# Mutations at the interface between a helical minibinder and an antitoxin domain

The surface covered by the binder combines hydrophobic side chains on helices with charged residues and stretches of exposed backbone. It belongs to an antitoxin Xre/MbcA/ParS-like toxin-binding domain-containing protein from Burkholderiaceae.

Target sequence, possibly a single domain of the protein: MTSSDVNPLDTLASDACDLYTALQDTGHRAMDALRAMDPEVVEELLATFESEDRAAGWLISRTIGFGGHSALDLLAQRKREQVMDVIHHLRYGFCA

Starting minibinder, 68 residues: SESRRSLLRVARRFIRNARRHEERVEATRGDEAAEARARRDLRIYLRIMLDTLAPLIGQQLRDEARAA

Computed backbone of the complex, before any changes:
Amino acid sequence: MTSSDVNPLDTLASDACDLYTALQDTGHRAMDALRAMDPEVVEELLATFESEDRAAGWLISRTIGFGGHSALDLLAQRKREQVMDVIHHLRYGFCA
Amino acid sequence: SESRRSLLRVARRFIRNARRHEERVEATRGDEAAEARARRDLRIYLRIMLDTLAPLIGQQLRDEARAA
Repeated sequence: MTSSDVNPLDTLASDACDLYTALQDTGHRAMDALRAMDPEVVEELLATFESEDRAAGWLISRTIGFGGHSALDLLAQRKREQVMDVIHHLRYGFCA
Repeated sequence: SESRRSLLRVARRFIRNARRHEERVEATRGDEAAEARARRDLRIYLRIMLDTLAPLIGQQLRDEARAA
């Protein structure tokens, strides 16, 4: 009931939750930016994931398939085709 | 719910595409180089698929628990 009862893991878990939320918000901002800059990528993401939230979350997720980078990292580096290849493998089972 | 049905539809598609990769491994049997490439492609796809699906399923389960 007092500060002496505070579990330090509770504070760290709260901090992690806040950071996770901020990262998800960044994914949504990325979707908004892509809608203006490269609407075809947004169309493919929404067709694949069927959800703005899922697409936003995928953009900021680090994956082994991108060498530990996120899809957003690759798009910022103008490596659009690598991202689209993965989306097409998920959606169609092949790379176009 | 619609969200759950949508996620199941997405997951089913990704899993079906894993089967397409398995079919390519079988179709290349007898050609050692082509089979090795198909097996590598299957491994890479499975990693991407699991990395993509696991967090989506986790979020769906959290959303459903919060709504209950």

The binder's first helix runs past target residues R54, E50 and F49 toward L90 through G93, while its second meets W58, I64, V86 and L90. Every statement about binding here rests on computed structures and outcomes, with no experimental measurement behind it. Each mutant is made from, and compared with, the baseline, meaning the best design so far.

## N17S

N17, in the binder's first helix, hydrogen bonds to the backbone of target L90 and R91 and rests against Y92 and G93. With serine there, predicted binding is essentially unchanged, and the baseline stays. S17 bonds to the backbone of H89, L90 and G93, suggesting that a hydroxyl can stand in for the amide.

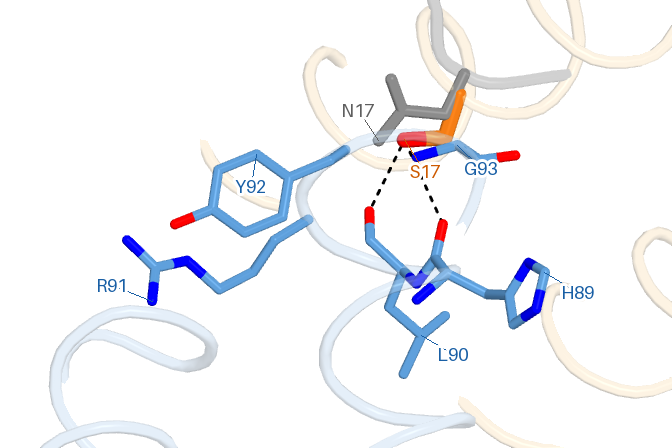
N17S, with the old side chain in gray, the new one in orange and target residues H89 through G93 in blue. Each close-up shows one of several predicted models, with close polar atoms joined by dashes; the discussion ignores those that don't recur across predictions.

## P55L

P55, in the binder's second helix, makes no lasting contact with the target. Leucine is predicted to boost binding, and P55L enters the baseline. L55 lies against target W58 and S61, and binder Q59 gains a hydrogen bond to the D53 backbone, although binder L7 leaves R54 and T52 leaves W58. The gain may come from covering the tryptophan, from relieving a helix of proline, or both.

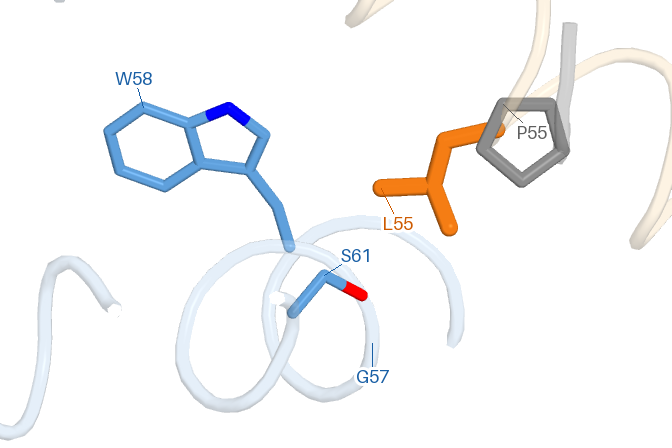
P55L beside target G57, W58 and S61.

## R9G+Q60N

Binder R9, in the first helix, forms a salt bridge with target E50, while Q60, in the second, only grazes R54. The double mutant scores far below the baseline and is dropped. Neither new residue holds a contact, and binder S6 also loses its hydrogen bond to E50. Lost charge pairing and glycine's poor helix propensity are plausible causes, but the two mutations are not tested separately.

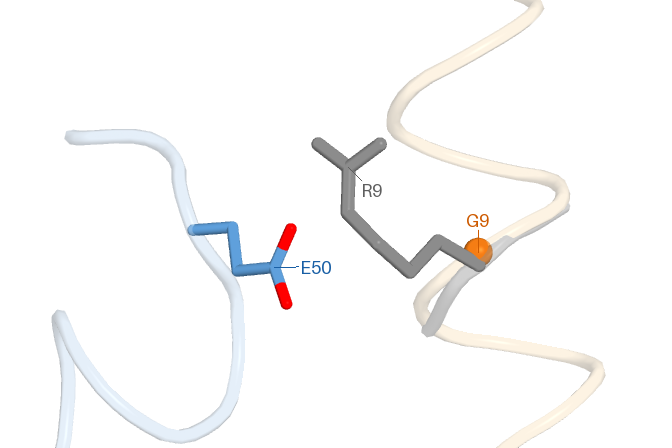
R9G beside target E50.

## R13Y

In the baseline, binder R13 pairs with target E50 and hydrogen bonds to the backbone of A47 and T48. Tyrosine is disfavored by the calculation, so arginine remains. Y13 turns to target R91, touching it and bonding to its backbone, while binder V10 loses contact with F49. The rigid ring may fit poorly enough here to disturb neighboring packing.

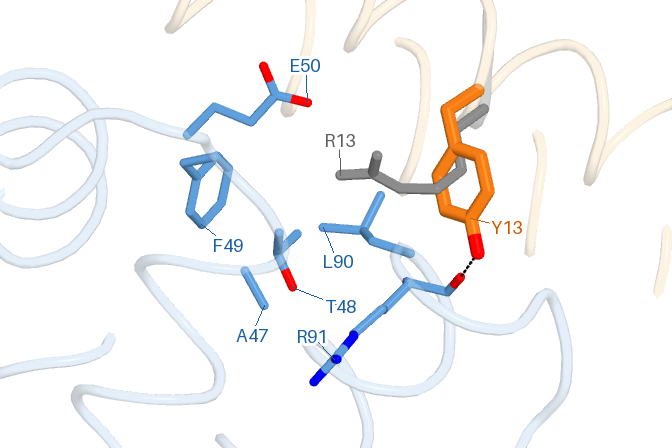
R13Y among target A47, T48, E50 and R91.

## R20S

Farther along the first helix, binder R20 hydrogen bonds to the backbone of target Y92. The serine mutant scores level with the baseline and is not retained. S20 bonds to the F94 backbone instead, and binder H21 and R24 settle against F94. These gains may offset the losses, which include a bond from H21 to target G93.

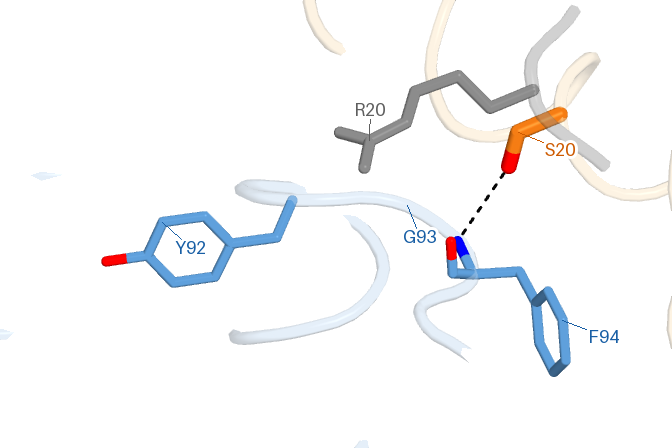
R20S near target Y92, G93 and F94.

## L56R

L56, in the binder's second helix, sits against target F49 and R54. Arginine is predicted to diminish binding sharply, and leucine stays. The mutant cannot be placed reliably on the target, so its contacts are unknown. A likely difficulty is burying a positive charge between a phenyl ring and another arginine.

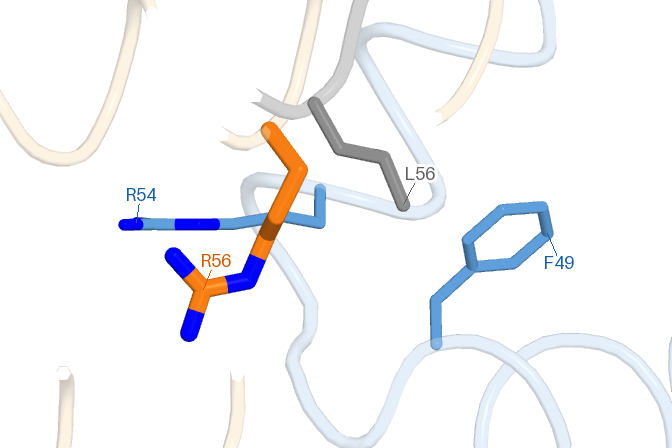
L56R with target F49 and R54.

## L55M

Binder L55 covers target W58 and S61. Methionine leaves the modelled interface about as good as before, and the baseline keeps leucine. M55 still meets W58 and touches G57 in place of S61, consistent with a site that accepts hydrophobic side chains of different shapes.

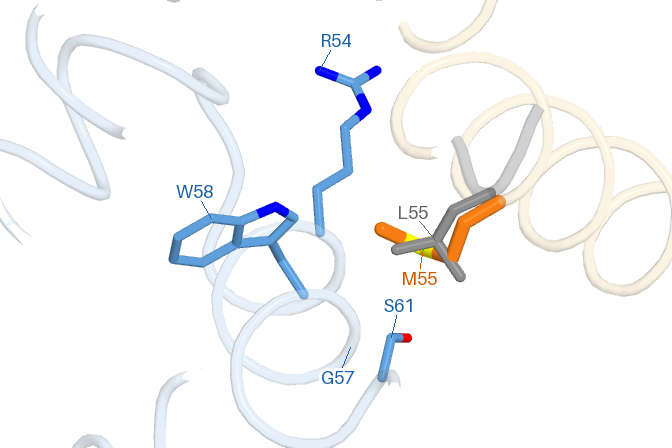
L55M alongside target R54, G57, W58 and S61.

## N17D

This mutation puts a similarly shaped carboxylate in place of the binder amide that bonds to the backbone of target L90 and R91. The mutant is predicted to bind far more weakly and is discarded. D17 merely brushes L90, R91 and Y92. Asparagine and serine can both donate hydrogen bonds, whereas charged aspartate cannot, so the position probably faces backbone carbonyls that need a donor.

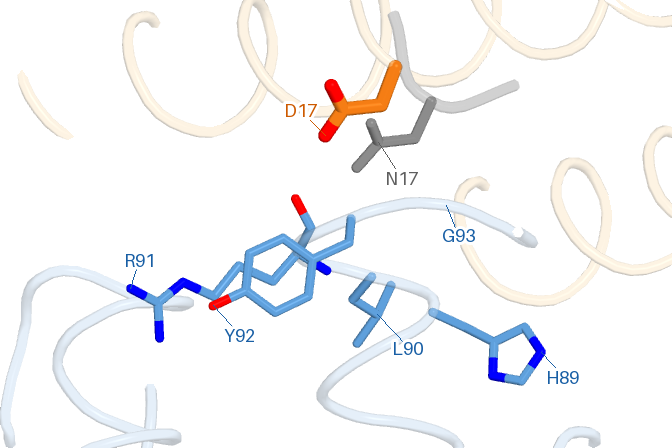
N17D beside target residues H89 through G93.

## V10F

V10, in the binder's first helix, nestles against target F49 and E50. With phenylalanine the modelled interface deteriorates severely, and valine is kept. No dependable bound arrangement emerges. Since both residues are hydrophobic, size is the likely problem: the ring may hold the helix away from the target.

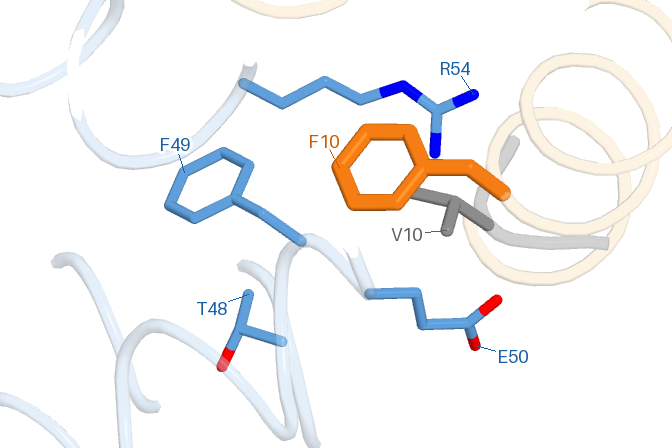
V10F with target T48, F49, E50 and R54.

## R20M

Methionine removes the charged group from binder R20, which bonds to the backbone of target Y92. The calculation shows no clear preference, and the baseline stands. M20 makes only glancing contact with Y92, which suggests that the original hydrogen bond contributes little.

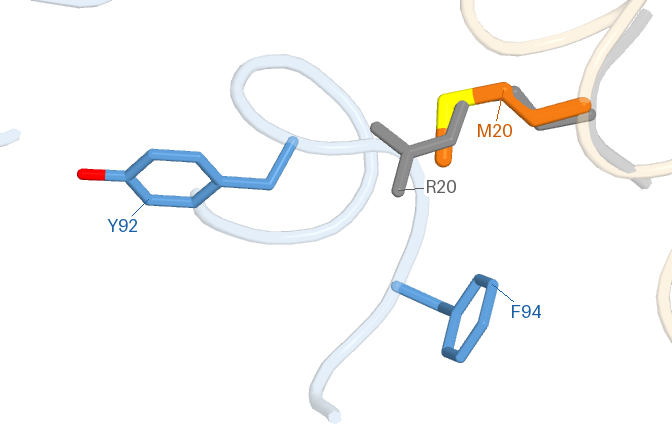
R20M near target Y92 and F94.

## V10Y

Tyrosine now replaces binder V10 at its contact with target F49 and E50. This mutant is strongly disfavored by the calculation and is set aside. As with phenylalanine, the binder's placement is uncertain. The two aromatic substitutions together point to a space too tight for a ring, with or without a hydroxyl.

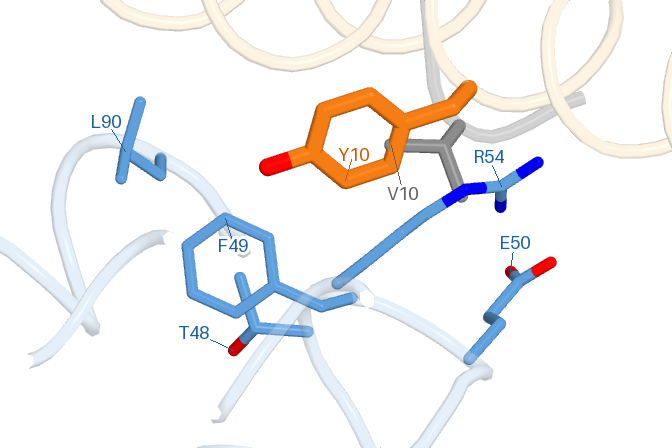
V10Y with target T48, F49, E50, R54 and L90.

## D51S

D51, in the binder's second helix, faces a target loop, touching T63 and bonding to the I64 backbone. The modelled interface improves with serine, and D51S joins P55L in the baseline. S51 bonds to the backbone of both T63 and I64 and lies against I64, while binder T52 regains its hydrogen bond and packing with W58. A small, neutral hydroxyl probably lets the helix sit more snugly along the loop.

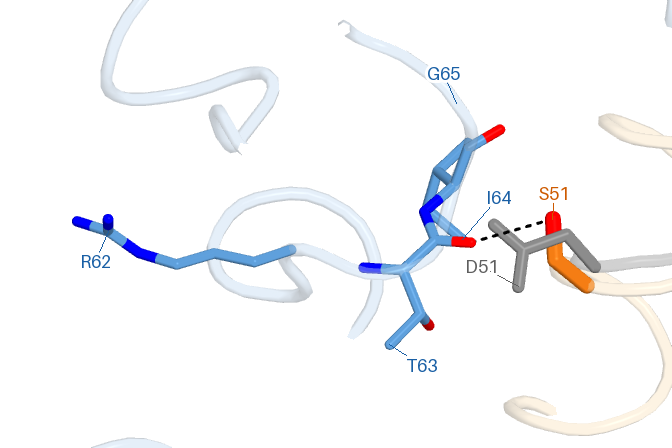
D51S beside target R62, T63, I64 and G65.

## R24H+L56F

Binder R24, in the first helix, scarcely reaches target F94, and L56, in the second, contacts F49 and R54. The double mutant is predicted to bind more tightly and becomes the baseline. H24 and its binder neighbor H21 now rest on F94, while F56 adds W58 to leucine's former partners. Broader aromatic packing at either site could explain the gain, and neither mutation can be credited alone.

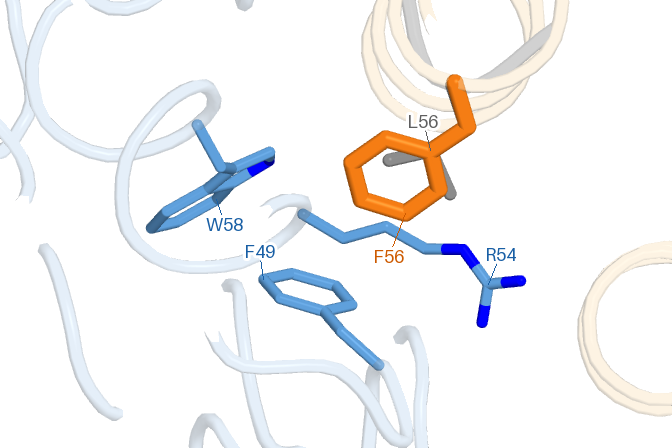
L56F among target F49, R54 and W58.

## L55V

In this baseline, binder L55 leans on target W58. Shortening it to valine makes little difference to predicted binding, so leucine is carried forward. V55 touches G57 instead. With binder F56 also able to cover W58, direct contact from position 55 may be dispensable, and the earlier gain may owe much to removing proline.

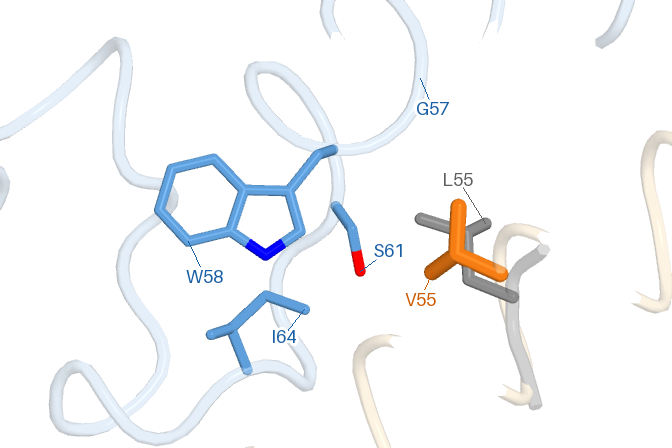
L55V near target G57, W58, S61 and I64.

## H24R+S51E

Binder H24 rests on target F94, and S51 bonds to the T63 backbone and touches I64. Mutating both gives a design that scores below the baseline and is not kept. R24 maintains contact with F94, while E51 touches T63 and bonds to the I64 backbone, much as aspartate did. That resemblance suggests an acid suits this loop less well than serine, though a cost from H24R cannot be excluded.

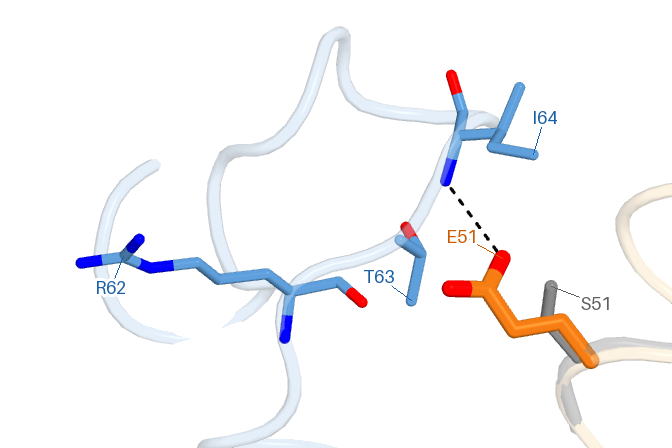
S51E beside target R62, T63 and I64.

## R47Q

R47, in the binder's second helix, only skims target I64. Glutamine is neither favored nor disfavored by the calculation, leaving the baseline as it is. Q47 has similarly faint contact with I64 and G65, as expected of a peripheral position where charge matters little.

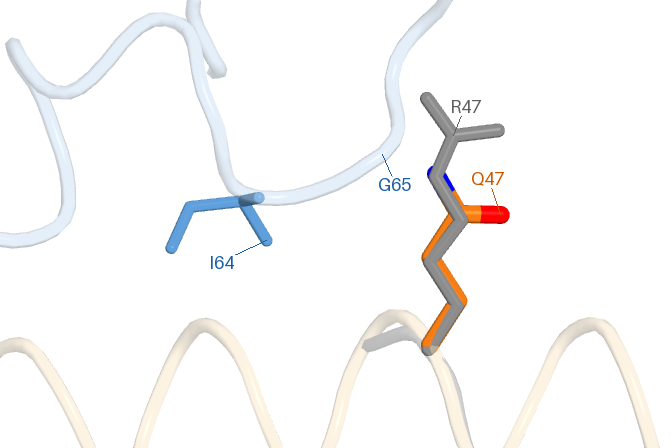
R47Q near target I64 and G65.

## R13L

Binder R13 now bonds to the backbone of target A47 and lies against R91, without its earlier salt bridge to E50. The leucine mutant scores about the same as the baseline, which retains arginine. L13 hardly reaches L90 and R91, so the contacts do not explain the tolerance. Although the baselines differ, the result suggests that tyrosine's penalty owed more to its ring than to the missing charge.

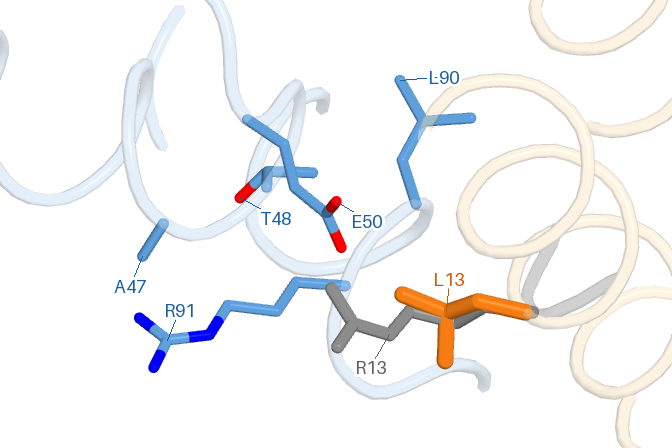
R13L among target A47, T48, E50, L90 and R91.

## P55L+D51S+R24H+L56F

The best design carries these four mutations and is predicted to bind far more tightly than the starting minibinder, with a confidently modelled interface.

Final sequence: SESRRSLLRVARRFIRNARRHEEHVEATRGDEAAEARARRDLRIYLRIMLSTLALFIGQQLRDEARAA

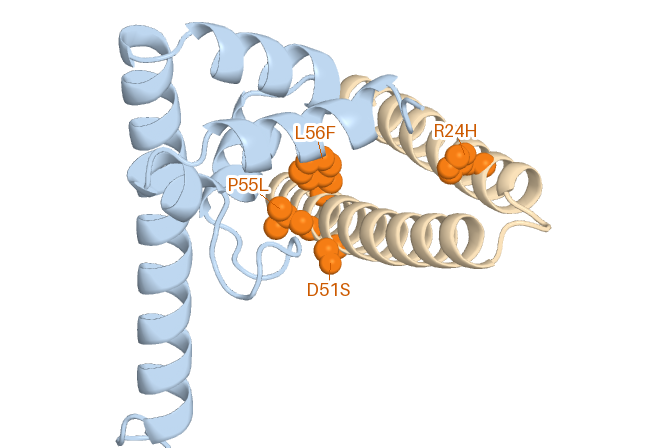
The final complex, with the target in pale blue, the binder in pale orange and the side chains that differ from the start as orange spheres.

## What the target asks of a binder

The predictions favor a hydrophobic center fitted closely to target F49, W58, V86 and L90. Binder position 10 suits a compact side chain such as valine, while position 56 suits a larger nonpolar one, with phenylalanine favored in combination with H24 against target F94. Leucine, methionine and valine serve comparably at position 55. Binder F14, Y45, I48 and T52 complete this center in the model, although no mutant tests them.

Around it, the calculation prefers neutral hydrogen bond donors facing the target's backbone: asparagine or serine at binder position 17, and serine at 51. The salt bridge from binder R9 to target E50 appears worth keeping, on the evidence of a double mutant. Binder positions 20 and 47 tolerate the substitutions tried, and 13 accepts arginine or leucine.

The predictions argue against aromatic rings at binder position 10, tyrosine at 13, aspartate at 17, proline at 55 and arginine at 56. They also disfavor aspartate at 51 and, less certainly, glutamate there and glycine at 9.